# Designing a minibinder against the ribonuclease P protein component

The target is the ribonuclease P protein component from an unclassified member of the Parcubacteria group.

Target sequence: MLPKPHRLNRSKDISHVFQKGRSFFTKILGFKVVKNHLGVSRFGIITSIKVEKRATKRNKIKRRIREIIRLKLPDIKEGYDFLIIALPPIVDKNYQEISETIHQILQKLKLLNK

Starting binder: QSEFEFLAEPLAEFLAENQDELSPEEVASVVRNFFNGDEELIRRFVEKYGSEFRPPHRKKLYEVAFQ

Computed backbone of the complex, before any changes:
């Protein structure tokens, strides 16, 4: 579970990231990211019925992504709003595969602390 | 199951779930900006997902897509 300051959950904030965020997509998930003015980074996770029609399984995917982000928080640059969008092939991936993909995306976007 | 559907479907689901909190104009603006003003992609989005919206939001989306 993400600490409260790192949660992106207001619909207007999420819509802003959908509108203005720069994007990086892989086969299994994508990021949209925009700078904020809050001094902390916030994360929202999006799934859809196309990924998995059962709500319990969609929530499991979201929980796994949140856990990966929580563990990476010290390494992620602050001051950004992120949307993490699960794509259908993610259902066939284990924790390590998803974690590696998230890390590679953050690296490509230059959003990791050194 | 095109690349369009993979990107458009999560957007449509988010907007429809939050239409109580987002005005028709906000929903239309998000769709337009998400597709960078591409009229064909906006039309495809509204044709495929417009029925998932309540009448005020759906009407605005049709206006933006079909002028």
């Amino acid at each position: 579970m993400l600490p409260k300051p790192h949660r992106l959950n207001r619909s207007k904030d999420i819509s802003h990231v959908f509108q203005k965020g720069r994007s990086f997509f892989t086969k299994i998930l994508g990021f949209k990211v925009v700078k904020n003015h809050l001094g902390v980074s916030r994360f929202g996770i999006i799934t859809s019925i196309k990924v998995e029609k059962r709500a319990t399984k969609r929530n499991k995917i979201k929980r796994r992504i949140r856990e990966i982000i929580r563990l990476k928080l010290p390494d992620i640059k602050e001051g950004y709003d992120f949307l993490i969008i699960a794509l259908p092939p993610i259902v066939d991936k284990n924790y390590q595969e998803i974690s590696e993909t998230i890390h590679q995306i953050l690296q490509k976007l230059k959003l990791l602390n050194k | 199951q095109s690349e369009f559907e993979f990107l458009a479907e999560p957007l449509a689901e988010f907007l429809a779930e939050n239409q109580d909190e987002l005005s028709p104009e906000e929903v239309a603006s998000v769709v337009r900006n998400f597709f960078n003003g591409d009229e064909e992609l906006i039309r495809r989005f509204v044709e495929k997902y417009g029925s998932e919206f309540r009448p005020p939001h759906r009407k605005k989306l049709y206006e933006v897509a079909f002028q």

Every structure described here, and every gain, loss or lack of change, is a computational estimate rather than a measurement.

1. Leu11Phe and Phe14Pro alter the binder's first helix, where Leu11 touches target Phe18 and Phe14 lies against target Ser11, Ile14, Ser15 and Phe18. The mutant ranks far worse than the starting design, which remains the baseline. It cannot be placed reliably on the target. Proline probably disrupts the helix while removing a broad aromatic contact, though crowding at position 11 could also contribute.

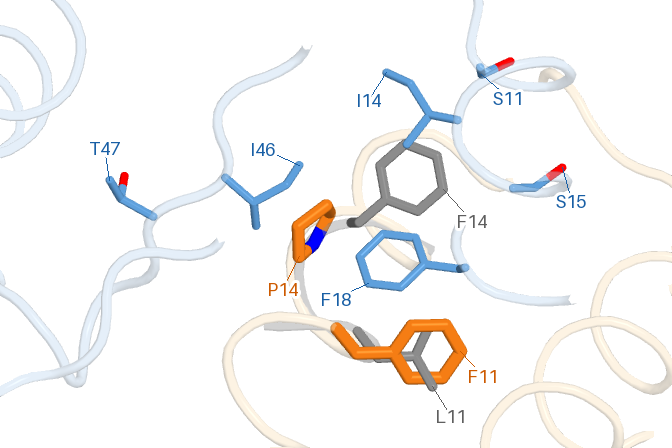
Phe14Pro and Leu11Phe are overlaid on the earlier pose, with old side chains gray, new ones orange and target residues, including Ile14 and Phe18, blue. Only one of the repeated predictions is pictured each time, with dashes for its possible hydrogen bonds; the description keeps to bonds found in a majority of the models.

2. Phe6Ala and Pro10Phe replace first-helix residues that touch target Pro88 and Ile85, respectively. This mutant scores far below the baseline, and its binding geometry is uncertain. Alanine likely gives up useful hydrophobic surface, while phenylalanine may be too bulky for position 10.

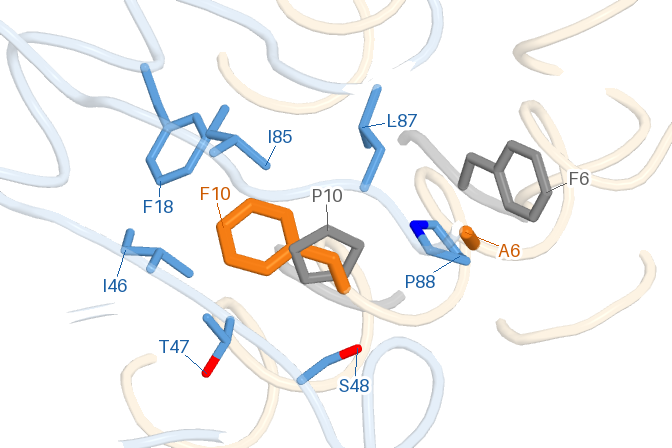
Pro10Phe and Phe6Ala appear with target Phe18, Ile85, Leu87 and Pro88.

3. Pro10Val changes the residue against target Ile85, and Val30Thr, in the second helix, changes one against target Ser15 and Gln19. The mutant ranks better and becomes the baseline. Val10 reaches target Phe18 as well as Ile85, and Thr30 hydrogen-bonds to target Gln19. Binder Glu9 gains a salt bridge to target Lys50 and binder Glu13 a hydrogen bond to target Ser48, although binder Phe34 loses its contacts. Valine may make a more regular helix than proline, and threonine adds a hydroxyl with little change in shape; either could explain the gain.

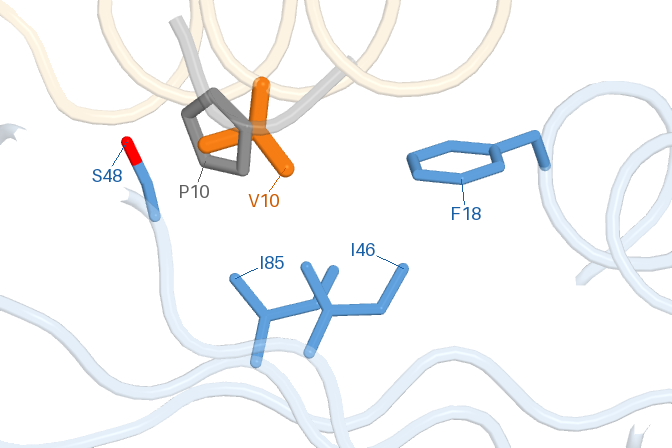
Pro10Val is shown with target Phe18, Ile46, Ser48 and Ile85.

4. Leu11Ala shortens a side chain touching target Phe18, and Glu21Gln neutralizes a first-helix residue hydrogen-bonded to target Ser11. Predicted affinity decreases sharply. Ala11 still meets target Phe18, but Gln21 only grazes target Ser11, and binder Glu13 loses its bond to target Ser48. Both reduced hydrophobic burial and a weaker hydrogen-bond acceptor are plausible causes.

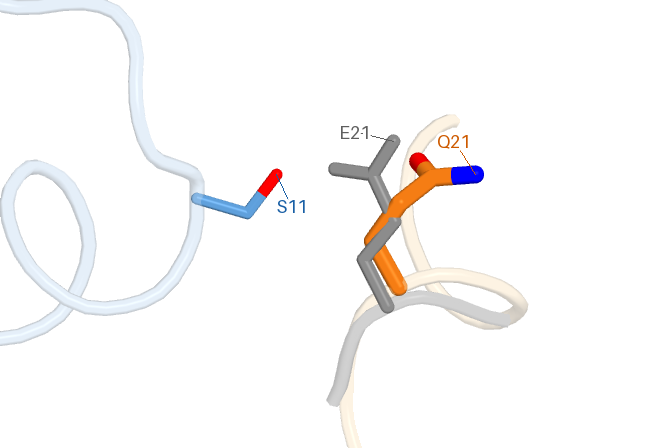
Glu21Gln is shown beside target Ser11.

5. Leu11Ile reshapes the same contact with target Phe18, while Glu13Gln alters a first-helix residue hydrogen-bonded to target Ser48 and the backbone of Ile49. The pair is predicted to destabilize the complex greatly. Ile11 keeps its contact, but Gln13 makes neither bond, and binder Val10 leaves target Ile85. This target loop probably prefers a carboxylate, although isoleucine's branching may also disturb the fit.

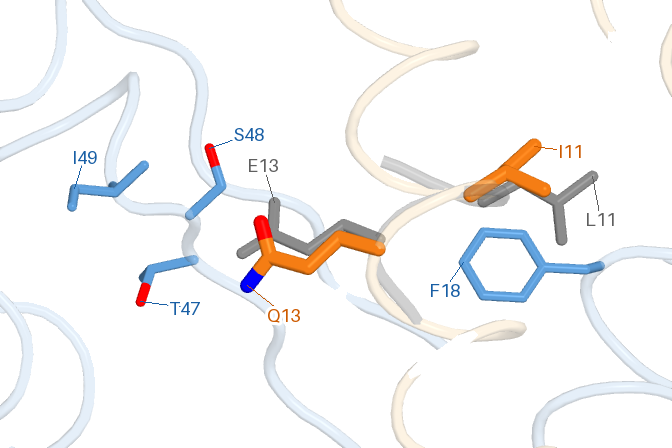
Glu13Gln and Leu11Ile appear with target Phe18, Ser48 and Ile49.

6. Leu22Ile changes a loop residue resting against target Ser11 and Lys12, and Glu26Arg changes the second-helix residue that forms a salt bridge with that lysine. The mutant ranks far worse, and no dependable arrangement of the complex emerges. Reversing the charge likely turns attraction into repulsion, though the loop edit may share the blame.

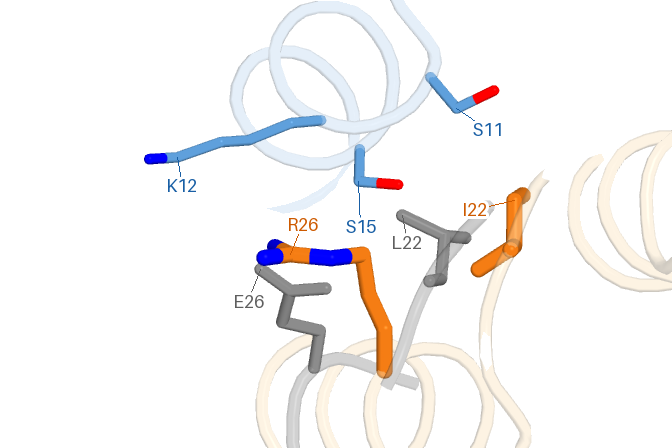
Leu22Ile and Glu26Arg are drawn with target Ser11, Lys12 and Ser15.

7. Phe4Ala, in the first helix, and His57Tyr, in the fourth, replace residues with no consistent target contact. The mutant scores far above the baseline, and both edits are carried forward. Neither new residue engages the target, but binder Glu13 now rests against target Ile49 and binder Phe34 returns to target Phe18. These contacts hardly explain so large a gain; an effect on the binder's own fold is possible.

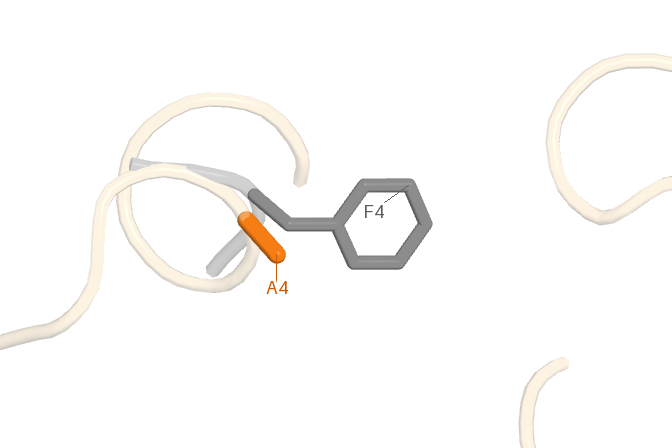
Phe4Ala is shown with no target residue near enough to draw.

8. Glu9Gln neutralizes the first-helix partner of target Lys50, and Phe14Met replaces the ring against target Ser11, Ile14 and Phe18. Predicted affinity decreases steeply, leaving the binder's placement unresolved. Glutamine cannot form a salt bridge, and flexible methionine may cover the patch less well than a flat ring.

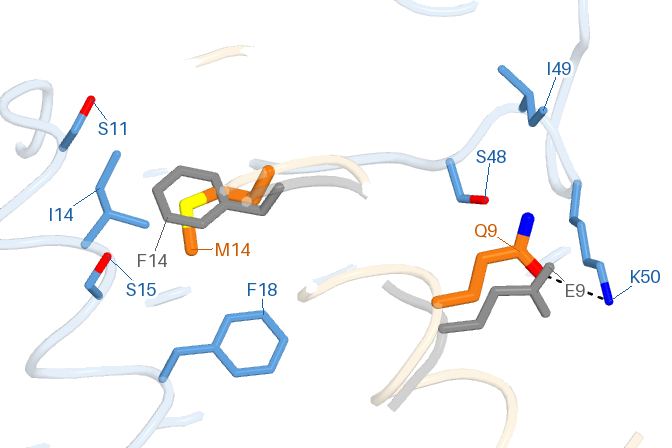
Phe14Met and Glu9Gln appear with target Ile14, Phe18 and Lys50.

9. Leu7Met and Glu17Arg both lie in the first helix, where Leu7 touches target Phe25 and Glu17 has no regular partner on the target. The mutant is predicted to stabilize the complex and becomes the baseline. Met7 spans target Phe25 and Ile85, while Arg17 stays uninvolved. Methionine's longer reach may suit this hydrophobic surface, though an indirect contribution from arginine cannot be excluded.

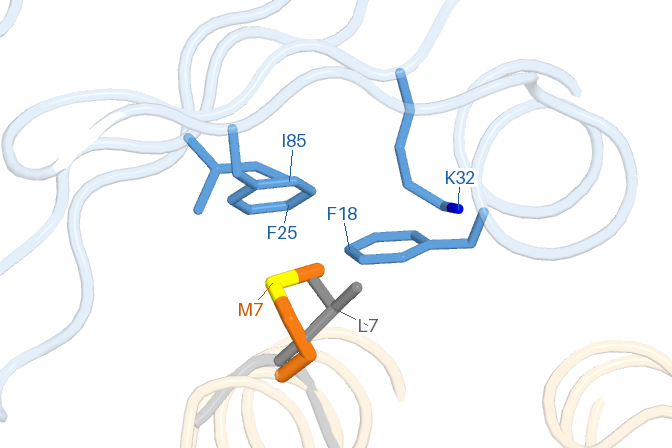
Leu7Met is shown with target Phe18, Phe25, Lys32 and Ile85.

10. Glu3Ile changes a first-helix residue touching target Phe25, and Glu13Val replaces the carboxylate bonded to target Ser48 and Ile49. This mutant ranks worse. Ile3 retains its contact, but Val13 no longer engages the target. Lost hydrogen bonds are the likely cost, consistent with the earlier glutamine at position 13.

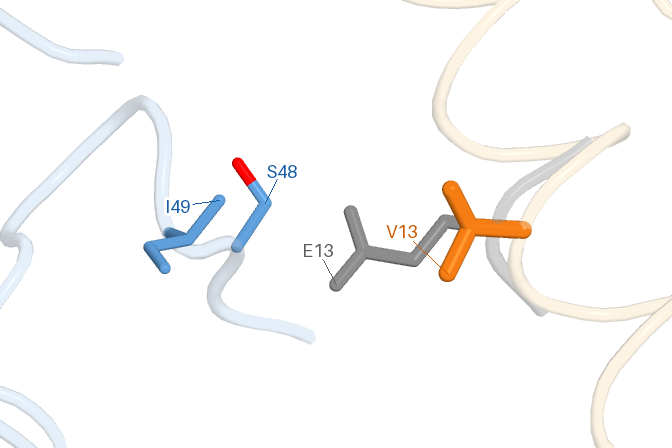
Glu13Val is drawn with target Ser48 and Ile49.

11. Glu9Lys reverses the charge paired with target Lys50, and Phe14Leu puts an aliphatic side chain where the ring meets target Ser11, Ile14 and Phe18. The result scores far below the baseline, with no trustworthy bound structure. Repulsion between the lysines and poorer coverage by leucine are both reasonable explanations.

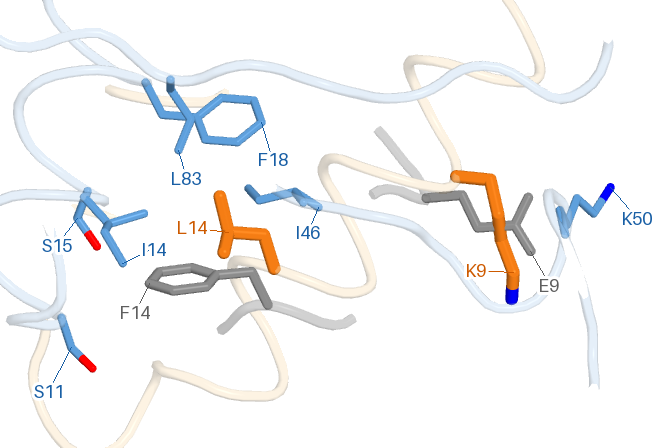
Phe14Leu and Glu9Lys appear with target Ile14, Phe18, Ile46 and Lys50.

12. Glu3Leu alters the contact with target Phe25, and Ala8Arg enlarges a first-helix residue that has no lasting target contact. The mutant ranks far worse. Leu3 touches target Phe25 and Thr26, but the binder shifts: Met7 leaves target Ile85, Glu13 loses its bond to the target backbone at Ile49, and Phe14 leaves target Ser11. Either edit might drive the movement, and the contacts gained elsewhere apparently fail to compensate.

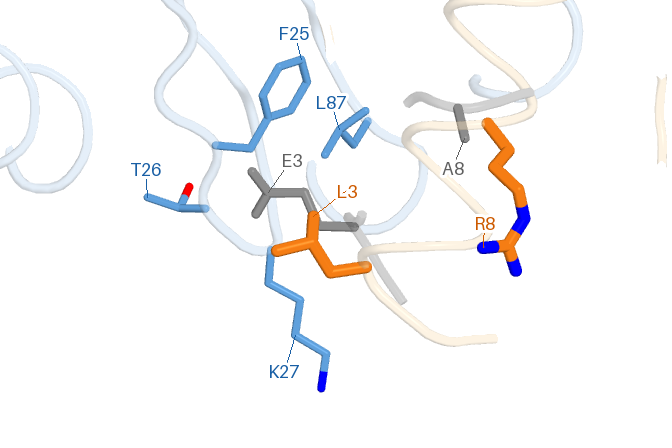
Glu3Leu and Ala8Arg are shown near target Phe25 and Thr26, with the old binder overlaid on the new pose.

13. Leu11Lys and Phe34Ala change residues that meet target Phe18 from the first and second helices. Together they are predicted to destabilize the complex severely. Lys11 still touches the ring, while Ala34 scarcely reaches it. Placing a charge beside this aromatic residue while removing hydrophobic cover is probably costly.

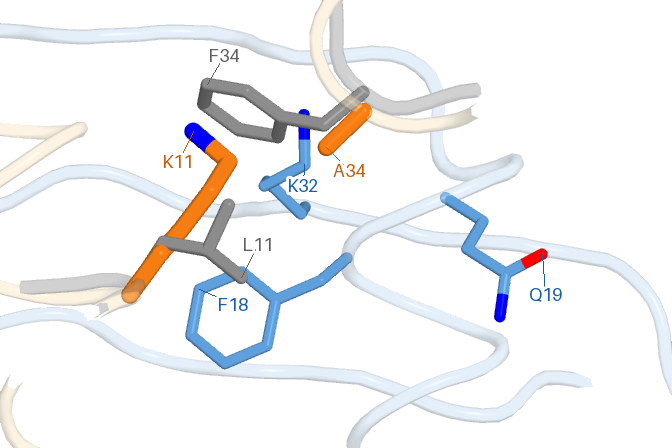
Leu11Lys and Phe34Ala appear with target Phe18, Gln19 and Lys32.

14. Glu21Gln is paired with Thr30Asn. In the baseline, Glu21 hydrogen-bonds to target Ser11, and Thr30 touches target Ser15 and bonds to Gln19. Predicted affinity decreases greatly. Asn30 hydrogen-bonds to both the side chain and backbone of target Ser15, but Gln21 only brushes target Ser11 and Lys12. The new bonds may not repay those lost, and asparagine also tends to suit helices poorly.

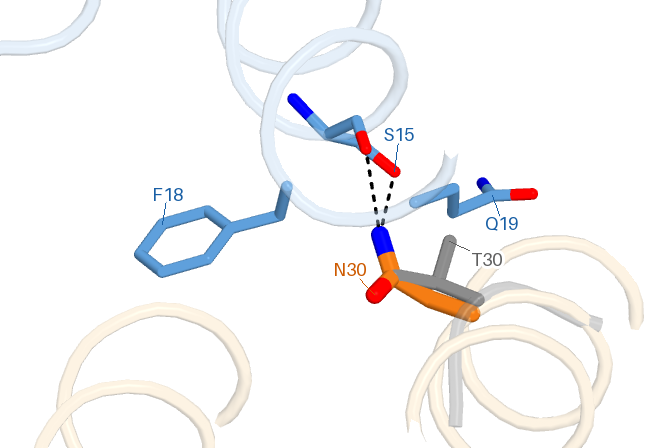
Thr30Asn is shown with target Ser15, Phe18 and Gln19.

15. Asn33Gly removes a second-helix side chain hydrogen-bonded to target Gln19, and Lys48Arg changes a third-helix residue with no persistent target contact. The mutant scores above the baseline and replaces it. Gly33 hardly meets target Gln19, which also loses its bond to binder Thr30 but gains one to the backbone of binder Ser29. Glycine may make room for this rearrangement, but the contacts do not clearly explain the gain, and Arg48 could act indirectly.

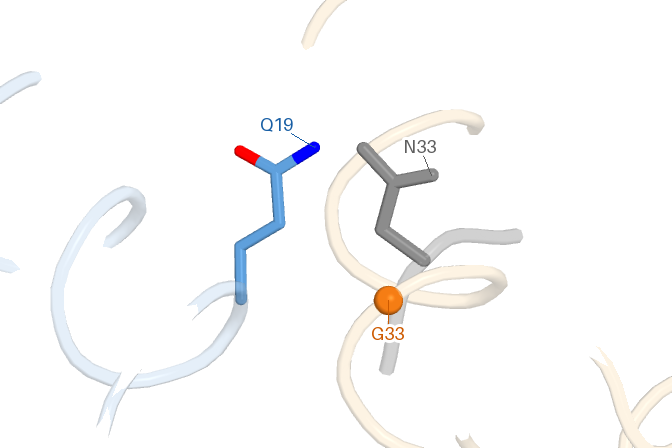
Asn33Gly is drawn beside target Gln19.

16. Phe6Arg replaces a ring now nestled against target Val51, Leu87 and Pro88, and Glu21Gln again alters the partner of target Ser11. This mutant ranks worse. Arg6 keeps only target Pro88, Gln21 touches target Ser11 without bonding, and binder Glu13 loses its bond to target Ser48. Arginine likely suits the nonpolar patch poorly. Glu21Gln is also suspect, since it has accompanied a loss each time, though always alongside another edit.

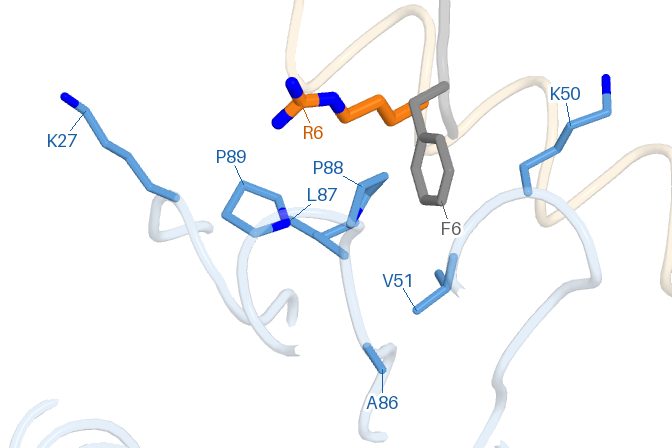
Phe6Arg appears with target Lys50, Val51, Leu87 and Pro88.

17. Phe14Asn changes the ring against target Ser11, Ile14, Ser15 and Phe18, while Ser29Tyr changes the second-helix residue whose backbone bonds to target Gln19. The mutant scores far below the baseline. Tyr29 preserves the backbone bond, but Asn14 reaches only target Phe18, and binder Val10 and Asn18 also lose interactions. Replacing a broad hydrophobic ring with a small polar group is the likelier cause.

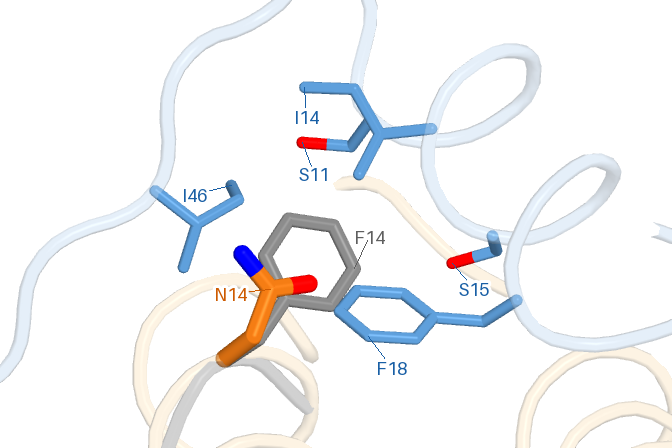
Phe14Asn is shown with target Ser11, Ile14, Ser15 and Phe18.

18. Glu3Val changes a residue that now skims target Phe25, Thr26 and Leu87, and Gly33Gln adds a side chain where glycine just reaches target Gln19. Predicted affinity is essentially unchanged, so the baseline stays. Val3 rests against target Phe25, Gln33 hydrogen-bonds to target Gln19 and Lys20, and binder Thr30 regains its bond to target Gln19. However, binder Ser29 loses its backbone bond and binder Phe14 leaves target Ser15. The gains and losses may cancel.

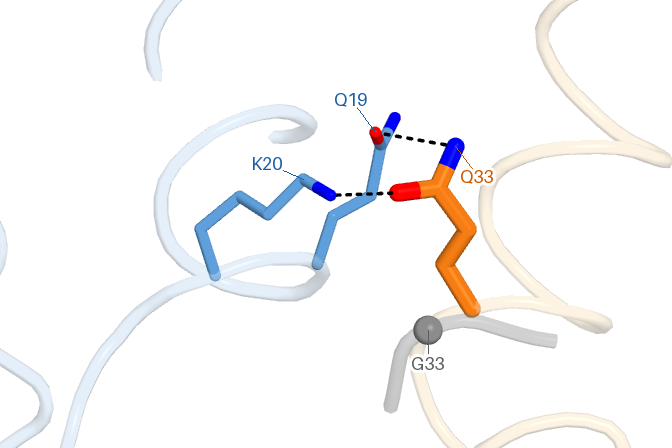
Gly33Gln is drawn with target Gln19 and Lys20.

The best design overall is mutant 15, which carries Phe4Ala, Leu7Met, Pro10Val, Glu17Arg, Val30Thr, Asn33Gly, Lys48Arg and His57Tyr. It ranks far better than the starting design, and its interface is predicted with confidence.

Final binder: QSEAEFMAEVLAEFLARNQDELSPEEVASTVRGFFNGDEELIRRFVERYGSEFRPPYRKKLYEVAFQ

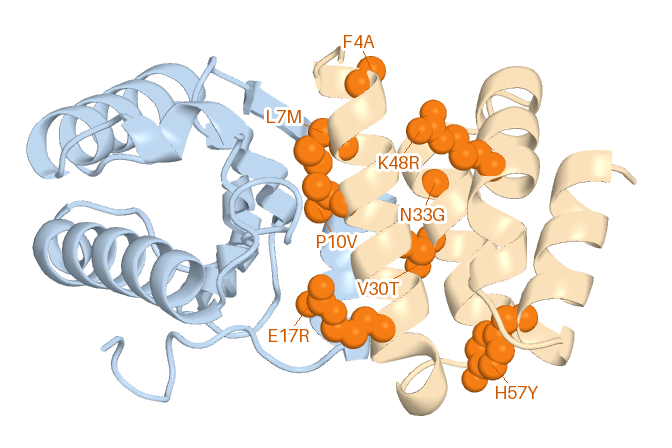
The final complex is shown with the target pale blue, the binder pale orange and side chains that differ from the start as orange spheres.

Because the edits come in pairs, preferences at single positions are inferences. The predictions favor a hydrophobic face around target Phe18, made of an aromatic ring at binder position 14, leucine at 11, compact valine at 10 and phenylalanine at 34. Binder Met7 extends that face to target Phe25 and Ile85, and binder Phe6 covers target Val51, Leu87 and Pro88.

Around this core, the predictions favor carboxylates: binder Glu9 beside target Lys50, Glu13 at target Ser48 and Ile49, Glu21 at target Ser11, and Glu26 opposite target Lys12. Threonine at binder position 30 appears to suit target Ser15 and Gln19, while position 33 tolerates glycine or glutamine. The predictions argue against neutralizing or reversing those carboxylates, putting charges on the hydrophobic face, placing proline within the first helix, or giving up the ring of binder Phe14.